Designing a minibinder against a Nocardia DUF98 protein

The chemical problem at this site was how to cover greasy side chains and exposed backbone while accommodating the charges scattered among them. The target, a DUF98 domain-containing protein from Nocardia, offered leucines, valines and alanines interspersed with arginine, lysine and aspartate, and a 92-residue helical minibinder had to fit that mixture.

Target sequence, possibly one domain of the protein: MTRLLEALVGRPLALDLTDQHIALGRDLDPTVRAALGCADADPVVVRRSTLITSDGAAVSWNCVAVVATDDELTALLTDEQLPIGHSLAAARRYLARTVLGAGVTRWPVSGDQEDLPCAYKESVLCDHRSTVVAHLHERFNPAYVPLDVAR

Starting binder: SNLSFDEILELLKKDPKEGRKEAEKAAKEMIKILDNGGGGKSLEYFKKEFEEVEDILTYLILRNPKDDKKDIVSQLTIEAYEKLRDYVFKNN

Structure prediction before any mutation:
């Protein structure tokens, strides 16, 4: 995803991590918990961020939930400096991605596009054993990823 | 012949109809290569193509996410993505 967004805006993107903490499976939205397959008491790293340009324009708004299964993989998925895509690429790790759905929601970041309709994507990342290790909810700034008009 | 990933993406941004035609052409060619056993291409070639097709597919989805009936370009791009995924993970 980061590679696509950088190509779309024509510039590098950086992580602006606004929150990362450990929650429990019971604290998650039920749909996210079901996608992760985690129990009520399982620890889950919940992370909220934006991908920003050098002048601070937000290109995507991201919510990630990570199930800790492998220390190395968990460290890559919870890196506080790098977008997840960059961390995985730097470590030369592949995770299978499965799109759970896409749709239209509202852009939540303050500014000229606040509350405008925007695309979202939900997906899971799976390890080599097909175990779900992360859930991603990603919203895209409509200035960079505009919605097409239905034909 | 075929446009690069960056050329297809740029075209999708400014002329969606032409960008979709080029994406269809690229997807058809990739399916043909994979149906013929990889055509002498390296695993690294297919890893790169997998990432690029995934990005094109993602952009197509995000531009029209409410379309519950996928058009021919989206169907071909999904097929190319699935064949690439299977090839890359089988031969890693």
């Amino acid at each position: 995803m980061t590679r696509l967004l950088e190509a779309l805006v024509g510039r590098p993107l950086a992580l602006d991590l606004t929150d990362q903490h450990i929650a429990l499976g019971r604290d998650l939205d039920p749909t996210v918990r079901a996608a992760l397959g985690c129990a009520d008491a399982d620890p889950v790293v919940v992370r909220r961020s934006t991908l920003i340009t050098s002048d601070g324009a937000a290109v995507s708004w991201n919510c990630v939930a990570v199930v800790a299964t492998d220390d190395e993989l968990t460290a890559l998925l919870t890196d506080e400096q790098l977008p997840i895509g960059h961390s995985l690429a730097a470590a030369r790790r592949y995770l299978a991605r499965t799109v759970l759905g896409a749709g239209v929601t509202r852009w939540p970041v303050s500014g000229d596009q606040e509350d405008l309709p925007c695309a979202y994507k939900e997906s899971v990342l799976c390890d080599h054993r097909s175990t779900v290790v992360a859930h991603l909810h990603e919203r895209f700034n409509p200035a960079y990823v505009p919605l097409d008009v239905a034909r | 012949s075929n446009l690069s990933f960056d050329e297809i993406l740029e075209l999708l941004k400014k002329d969606p109809k032409e960008g979709r035609k080029e994406a269809e052409k690229a997807a058809k060619e990739m399916i043909k290569i994979l149906d013929n056993g990889g055509g002498g291409k390296s695993l690294e070639y297919f890893k790169k193509e997998f990432e690029e097709v995934e990005d094109i597919l993602t952009y197509l989805i995000l531009r029209n996410p409410k379309d519950d009936k996928k058009d021919i370009v989206s169907q071909l791009t999904i097929e190319a993505y699935e064949k690439l995924r299977d090839y890359v993970f089988k031969n890693n």

All structures and outcomes here were computed, with effects on binding inferred from models of the complex rather than measured.

At the start, the binder's first helix lay against the target's helical Leu4, Ala7 and Leu8. Its third helix ran past the target's Arg3, Arg97 and Lys121 to the loop holding Pro146 and Asp148. The binder loop that followed met the target's strand around Ala102, and the fourth helix reached Ala96 and Arg97. Each variant was made from the working design, the best up to that point, and compared with it.

1. E54D/F89L made the modelled interaction weaker. In the binder's third helix, the shorter Asp54 kept the salt bridge to the target's Arg97, and in the fourth, Leu89 touched the target's Ala96 as phenylalanine had. Binder Thr58 even gained a hydrogen bond to the target's Lys121. These contacts did not explain the decline, and neither change was kept.

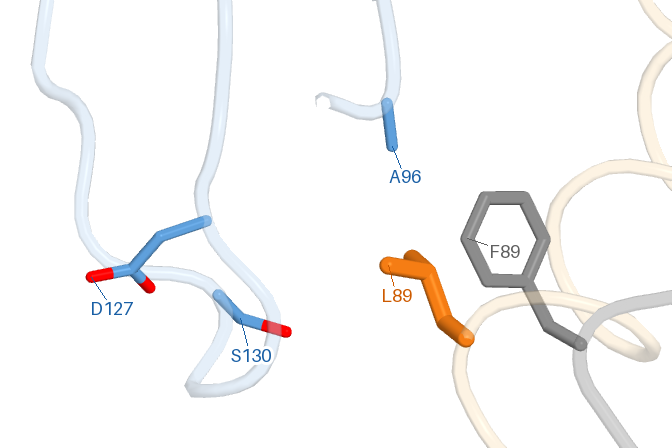
F89L is shown near the target's Ala96, Asp127 and Ser130, with the old side chain gray, the new one orange and target residues blue. Each close-up shows one of several predicted models, with close polar atoms joined by dashes; only those that persist from model to model count as bonds in the text.

2. L9R was expected to hurt badly. Leu9, in the binder's first helix, had nestled against the target's Leu4, Ala7 and Leu8. With arginine there, no reliable arrangement of the complex emerged. Forcing a charge into a hydrophobic patch, close to the target's positive Arg3, was a plausible cause, and leucine stayed.

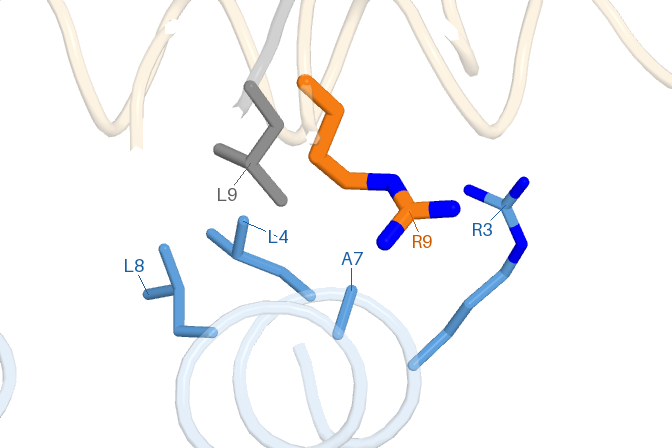
L9R is shown by the target's Arg3, Leu4, Ala7 and Leu8, with the variant overlaid on the earlier design's pose.

3. With P65D, the modelled interaction became much weaker. Pro65, in the loop after the binder's third helix, had rested on the target's Ala102, Gly103 and Leu147. The aspartate variant could not be placed on the target with any certainty. Proline offers a nonpolar ring and restrains the backbone, and aspartate may have removed both benefits while bringing a negative charge near the target's Asp148. Proline was retained.

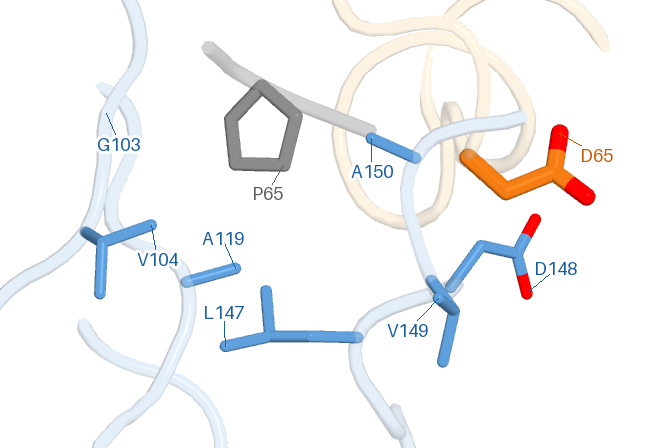
P65D is shown near the target's Gly103, Ala119, Leu147 and Asp148, with the variant superimposed on the earlier pose.

4. K13E/E51V was expected to hurt a great deal. Lys13, in the binder's first helix, had leaned on the target's Leu8 and hydrogen-bonded to its backbone, whereas glutamate only grazed it. In the third helix, Val51 brushed the target's Arg3 and Tyr94 as lightly as Glu51 had. Glutamate cannot donate a hydrogen bond to a carbonyl, and valine removed a negative charge near Arg3, so either could have contributed. Both were dropped.

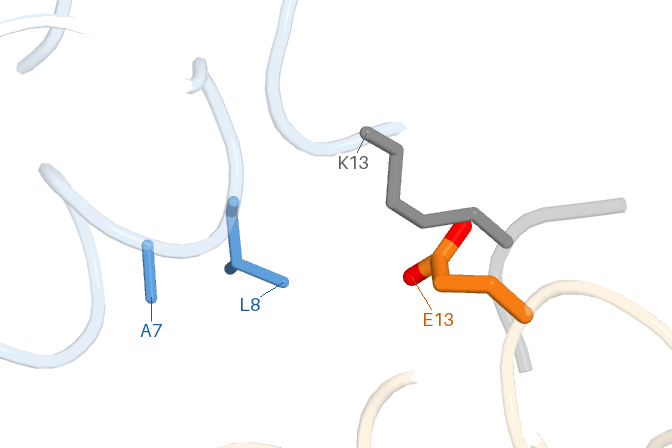
K13E is shown beside the target's Ala7 and Leu8.

5. Y59M left the modelled interaction far weaker. From the binder's third helix, Tyr59 had covered the target's Leu4 and Leu8, but methionine made no lasting contact. Binder Lys13 also lost its hydrogen bond, while Arg63 and Pro65 lost packing against the target's Pro146 and Ala102, respectively. A flexible hydrophobic chain apparently could not replace the broad, rigid ring, so tyrosine remained.

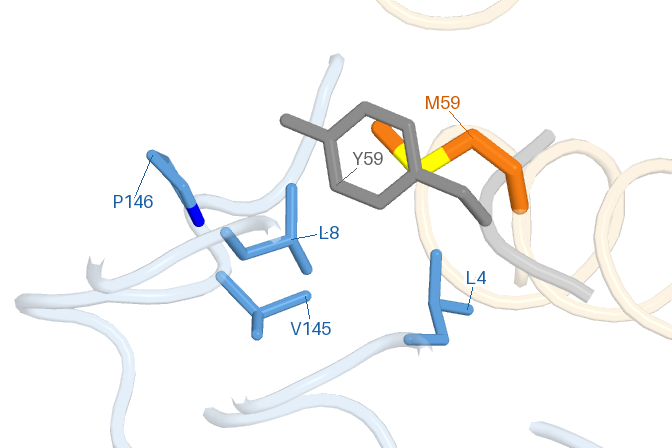
Y59M is shown with the target's Leu4, Leu8, Val145 and Pro146.

6. D68F made the modelled interaction stronger. Asp68, in the binder's loop, had made no consistent contact, while phenylalanine reached the target's Ala102. In the fourth helix, Arg85 and Phe89 picked up contacts with the target's Ala96 and Leu95, respectively, although Lys13 gave up its hydrogen bond. Covering a nonpolar stretch of strand with a ring probably paid better than leaving a carboxylate beside it. This variant became the working design.

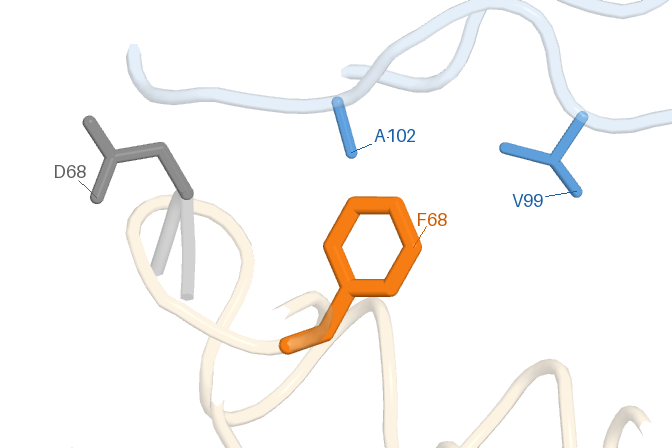
D68F is shown by the target's Val99 and Ala102, with the old binder overlaid on the new pose.

7. R63Y/F89E was expected to hurt. Arg63, at the end of the binder's third helix, had hydrogen-bonded to the backbone of the target's Pro146 and lain against Pro146 and Asp148. Tyrosine touched Ala150 instead. Binder Phe89 had spread over the target's Tyr94, Leu95, Ala96 and His128, whereas glutamate kept only Ala96 and added a hydrogen bond to Ser130. New hydrogen bonds from binder Lys13 and Thr58 apparently did not offset the lost packing, and the pair was discarded.

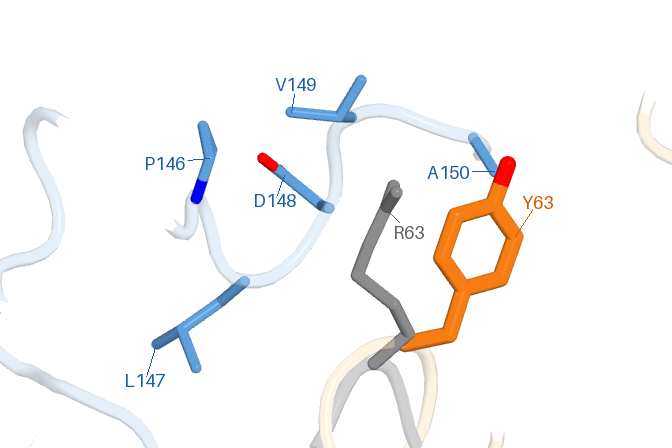
R63Y is shown along the target's loop from Pro146 to Ala150.

8. R63Y alone also gave a weaker modelled interaction. This time the ring settled against the target's Val145 and Pro146, but the backbone hydrogen bond and the Asp148 contact were again missing. Binder Leu9 and Leu62 also slipped off the target's Leu8 and Ala119, respectively. The change was therefore unfavorable even without F89E, probably because a loop presenting a carbonyl and a carboxylate suited arginine's positive, hydrogen-donating tip. Arg63 stayed.

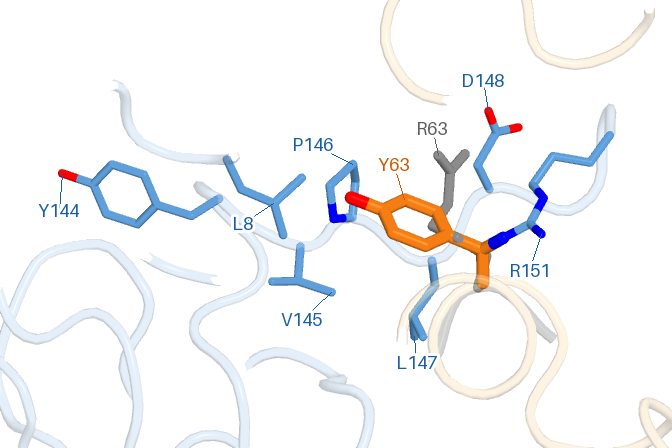
R63Y is shown with the target's Val145, Pro146, Leu147 and Asp148.

9. The modelled interaction grew much weaker with E54K. The binder's Glu54 had formed a salt bridge with the target's Arg97, and lysine replaced that with a hydrogen bond to the backbone of Leu95. Binder Phe50 and Phe68 also lost their contacts with the target's Tyr94 and Ala102, respectively. Reversing the charge likely turned attraction into repulsion, which the new hydrogen bond could not repay. Glutamate was kept.

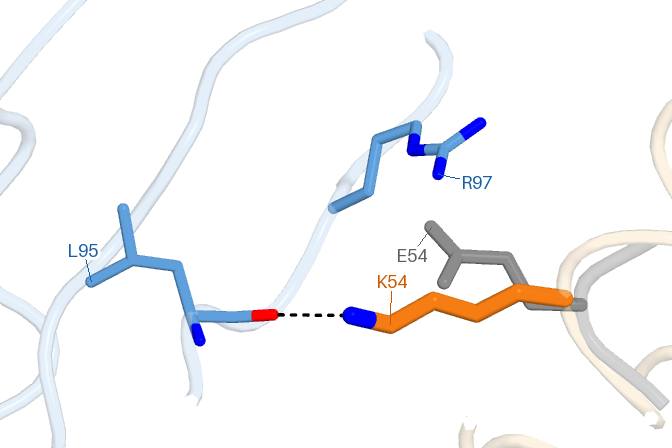
E54K is shown near the target's Leu95 and Arg97.

10. F68Y left the modelled interaction essentially unchanged. Tyrosine in the binder's loop sat against the target's Ala102 just as phenylalanine had, though binder Phe50 lost touch with the target's Tyr94. The ring seemed to be the useful part, with the hydroxyl tolerated but adding no evident benefit. The working design kept Phe68.

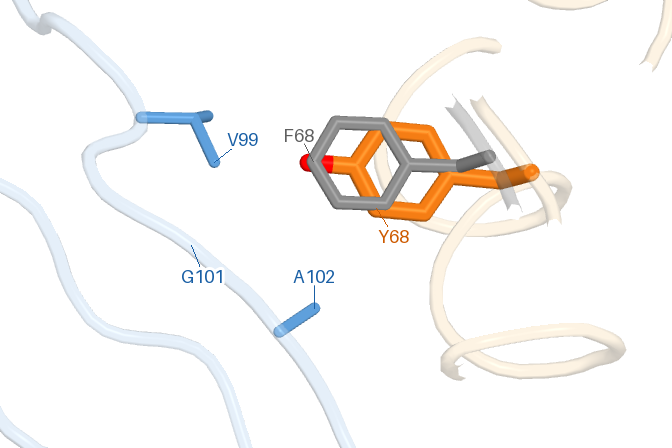
F68Y is shown against the target's Val99, Gly101 and Ala102.

11. I56V/T58D was expected to help. Both changes lay in the binder's third helix, where position 56 had no persistent target contact before or after. Thr58 had touched the target's Met1 and Leu4, while aspartate kept Met1 and formed a salt bridge with Arg97. Binder Asp6 also paired with the target's Arg3, Glu54 drew against Arg97, and Leu62 exchanged Ala119 for Met1. More negative charge around Arg97 was an attractive explanation, but the valine's share could not be separated. Both changes entered the working design.

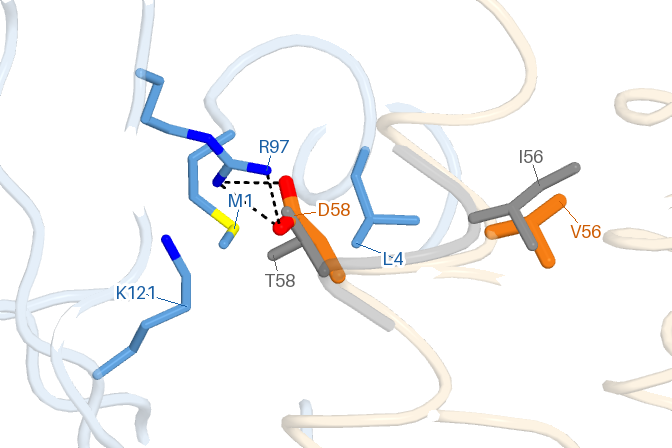
I56V/T58D is shown with the target's Met1, Leu4, Arg97 and Lys121.

12. For E51D/F89K, the modelled interaction came out weaker. The binder's Glu51 had by now come to lie against the target's Arg3, with a hydrogen bond involving backbone, and the shorter aspartate scarcely reached it. Binder Lys89 traded the ring's contacts with the target's Tyr94, Leu95, Ala96 and His128 for a hydrogen bond to Ser130. Lost reach, lost nonpolar cover or both could have been responsible, and neither change was adopted.

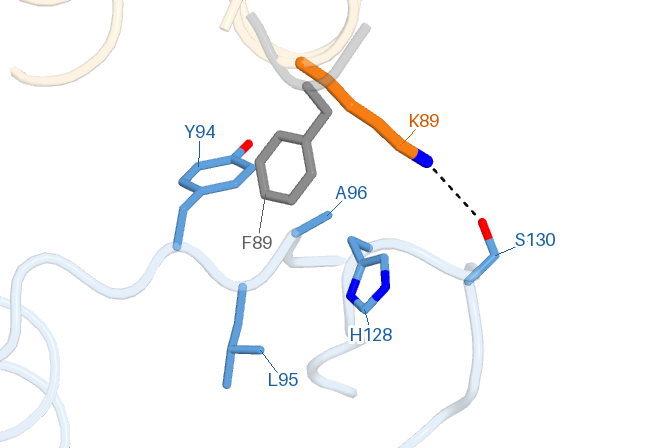
F89K is shown among the target's Tyr94, Leu95, Ala96, His128 and Ser130.

13. D58Y/R63L was expected to hurt severely. Binder Tyr58 touched the target's Met1, Arg97 and Lys121 and hydrogen-bonded to Arg97, but could not preserve the salt bridge. Binder Leu63 merely skimmed Leu147, giving up arginine's hydrogen bonds to the target's loop and its salt bridge with Asp148. Removing charge pairs at separate places probably outweighed the added packing, though the cost could not be divided between them. The working design stood.

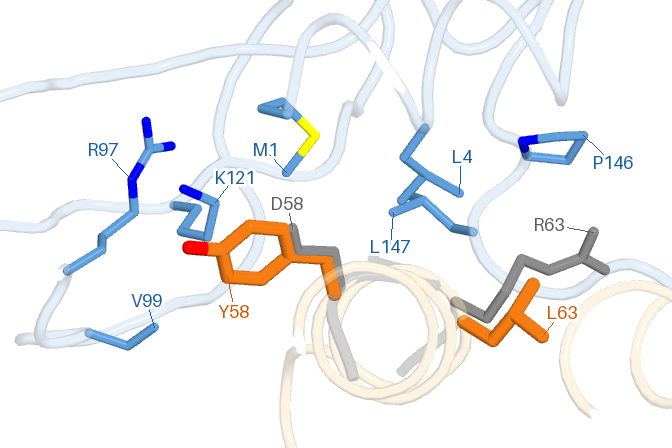
D58Y/R63L is shown with the target's Met1, Arg97, Lys121, Pro146 and Leu147.

14. F50Y/S74I produced a stronger modelled interaction. In the binder's third helix, Phe50 no longer held any stable contact, and tyrosine only brushed the target's Leu95 and Arg97. Position 74, in the fourth helix, did not engage the target as serine or isoleucine. Binder Phe68 gained the target's Val99, while Asp6 lost its bridge to Arg3 and Tyr81 its hydrogen bond to the Arg97 backbone. These shifts did not clearly explain the gain, which might have come from within the binder. Both changes were carried forward.

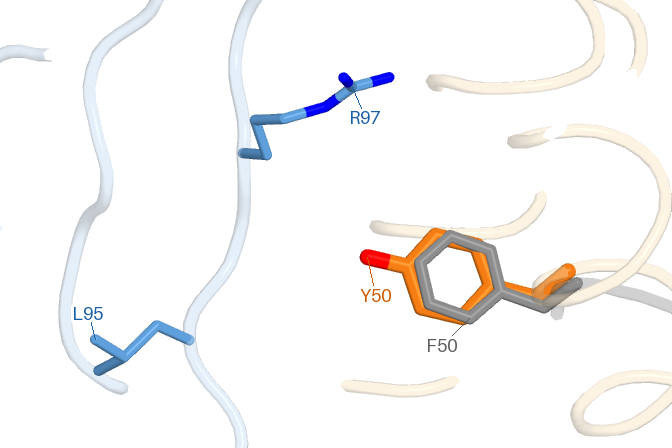
F50Y is shown beside the target's Leu95 and Arg97.

15. D58I made the modelled interaction much weaker. Isoleucine touched the target's Met1, Leu4 and Lys121, but the salt bridge to Arg97 was gone. Binder Glu54, Ile61 and Leu62 also lost packing against the target's Arg97, Lys121 and Met1, respectively. Because this change came alone, it supported the inference that position 58 was better served by a negative charge than by hydrophobic bulk. Asp58 was retained.

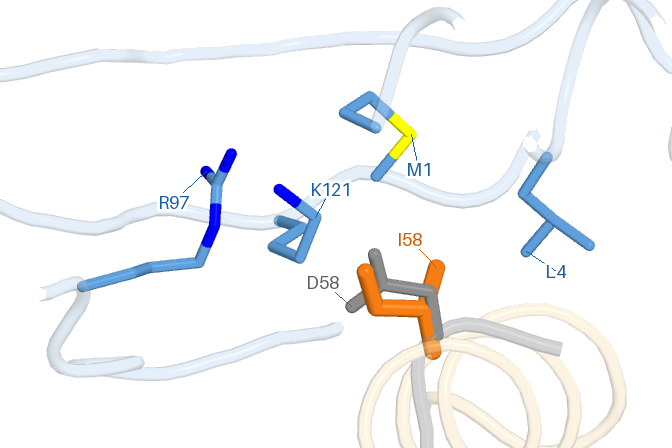
D58I is shown with the target's Met1, Leu4, Arg97 and Lys121.

The best design overall was variant 14, carrying F50Y/I56V/T58D/D68F/S74I. Its interface was predicted with confidence, and its modelled interaction was far stronger than the starting binder's.

Final binder: SNLSFDEILELLKKDPKEGRKEAEKAAKEMIKILDNGGGGKSLEYFKKEYEEVEDVLDYLILRNPKDFKKDIVIQLTIEAYEKLRDYVFKNN

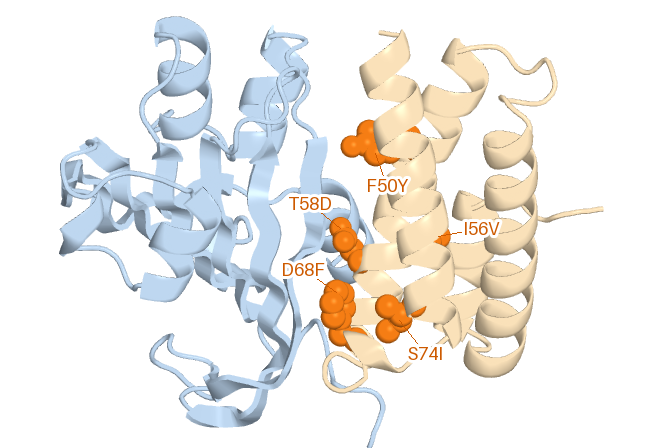
The whole final complex is shown with the target pale blue, the binder pale orange and the side chains that differ from the start as orange spheres.

What the predictions favored was a binder whose third helix answered the target's charges. Acidic Glu54 and Asp58 paired with the target's Arg97, and Glu51 and Asp55 with its Arg3, while basic Arg63 held Asp148 and the Pro146 backbone. Around these, the models favored nonpolar cover: Leu9 and the Tyr59 ring on the target's Leu4 and Leu8, Pro65 against Ala102 and Leu147, and phenylalanine or tyrosine at 68 along the strand from Val99 to Ala102. Binder Leu62 covered the target's Met1, Phe140 and Val145, and Tyr81 and Arg85 hydrogen-bonded to its Arg97, though none of these was varied. Phe89 over the target's Tyr94 to Ala96 looked worth keeping, although it was never changed alone.

The predictions argued against arginine at binder position 9, aspartate at 65, a positive charge at 54, methionine in place of the ring at 59, and trading the charges at 58 or 63 for uncharged bulk. In these models, extra contact surface did not make up for losing a well-placed charged partner.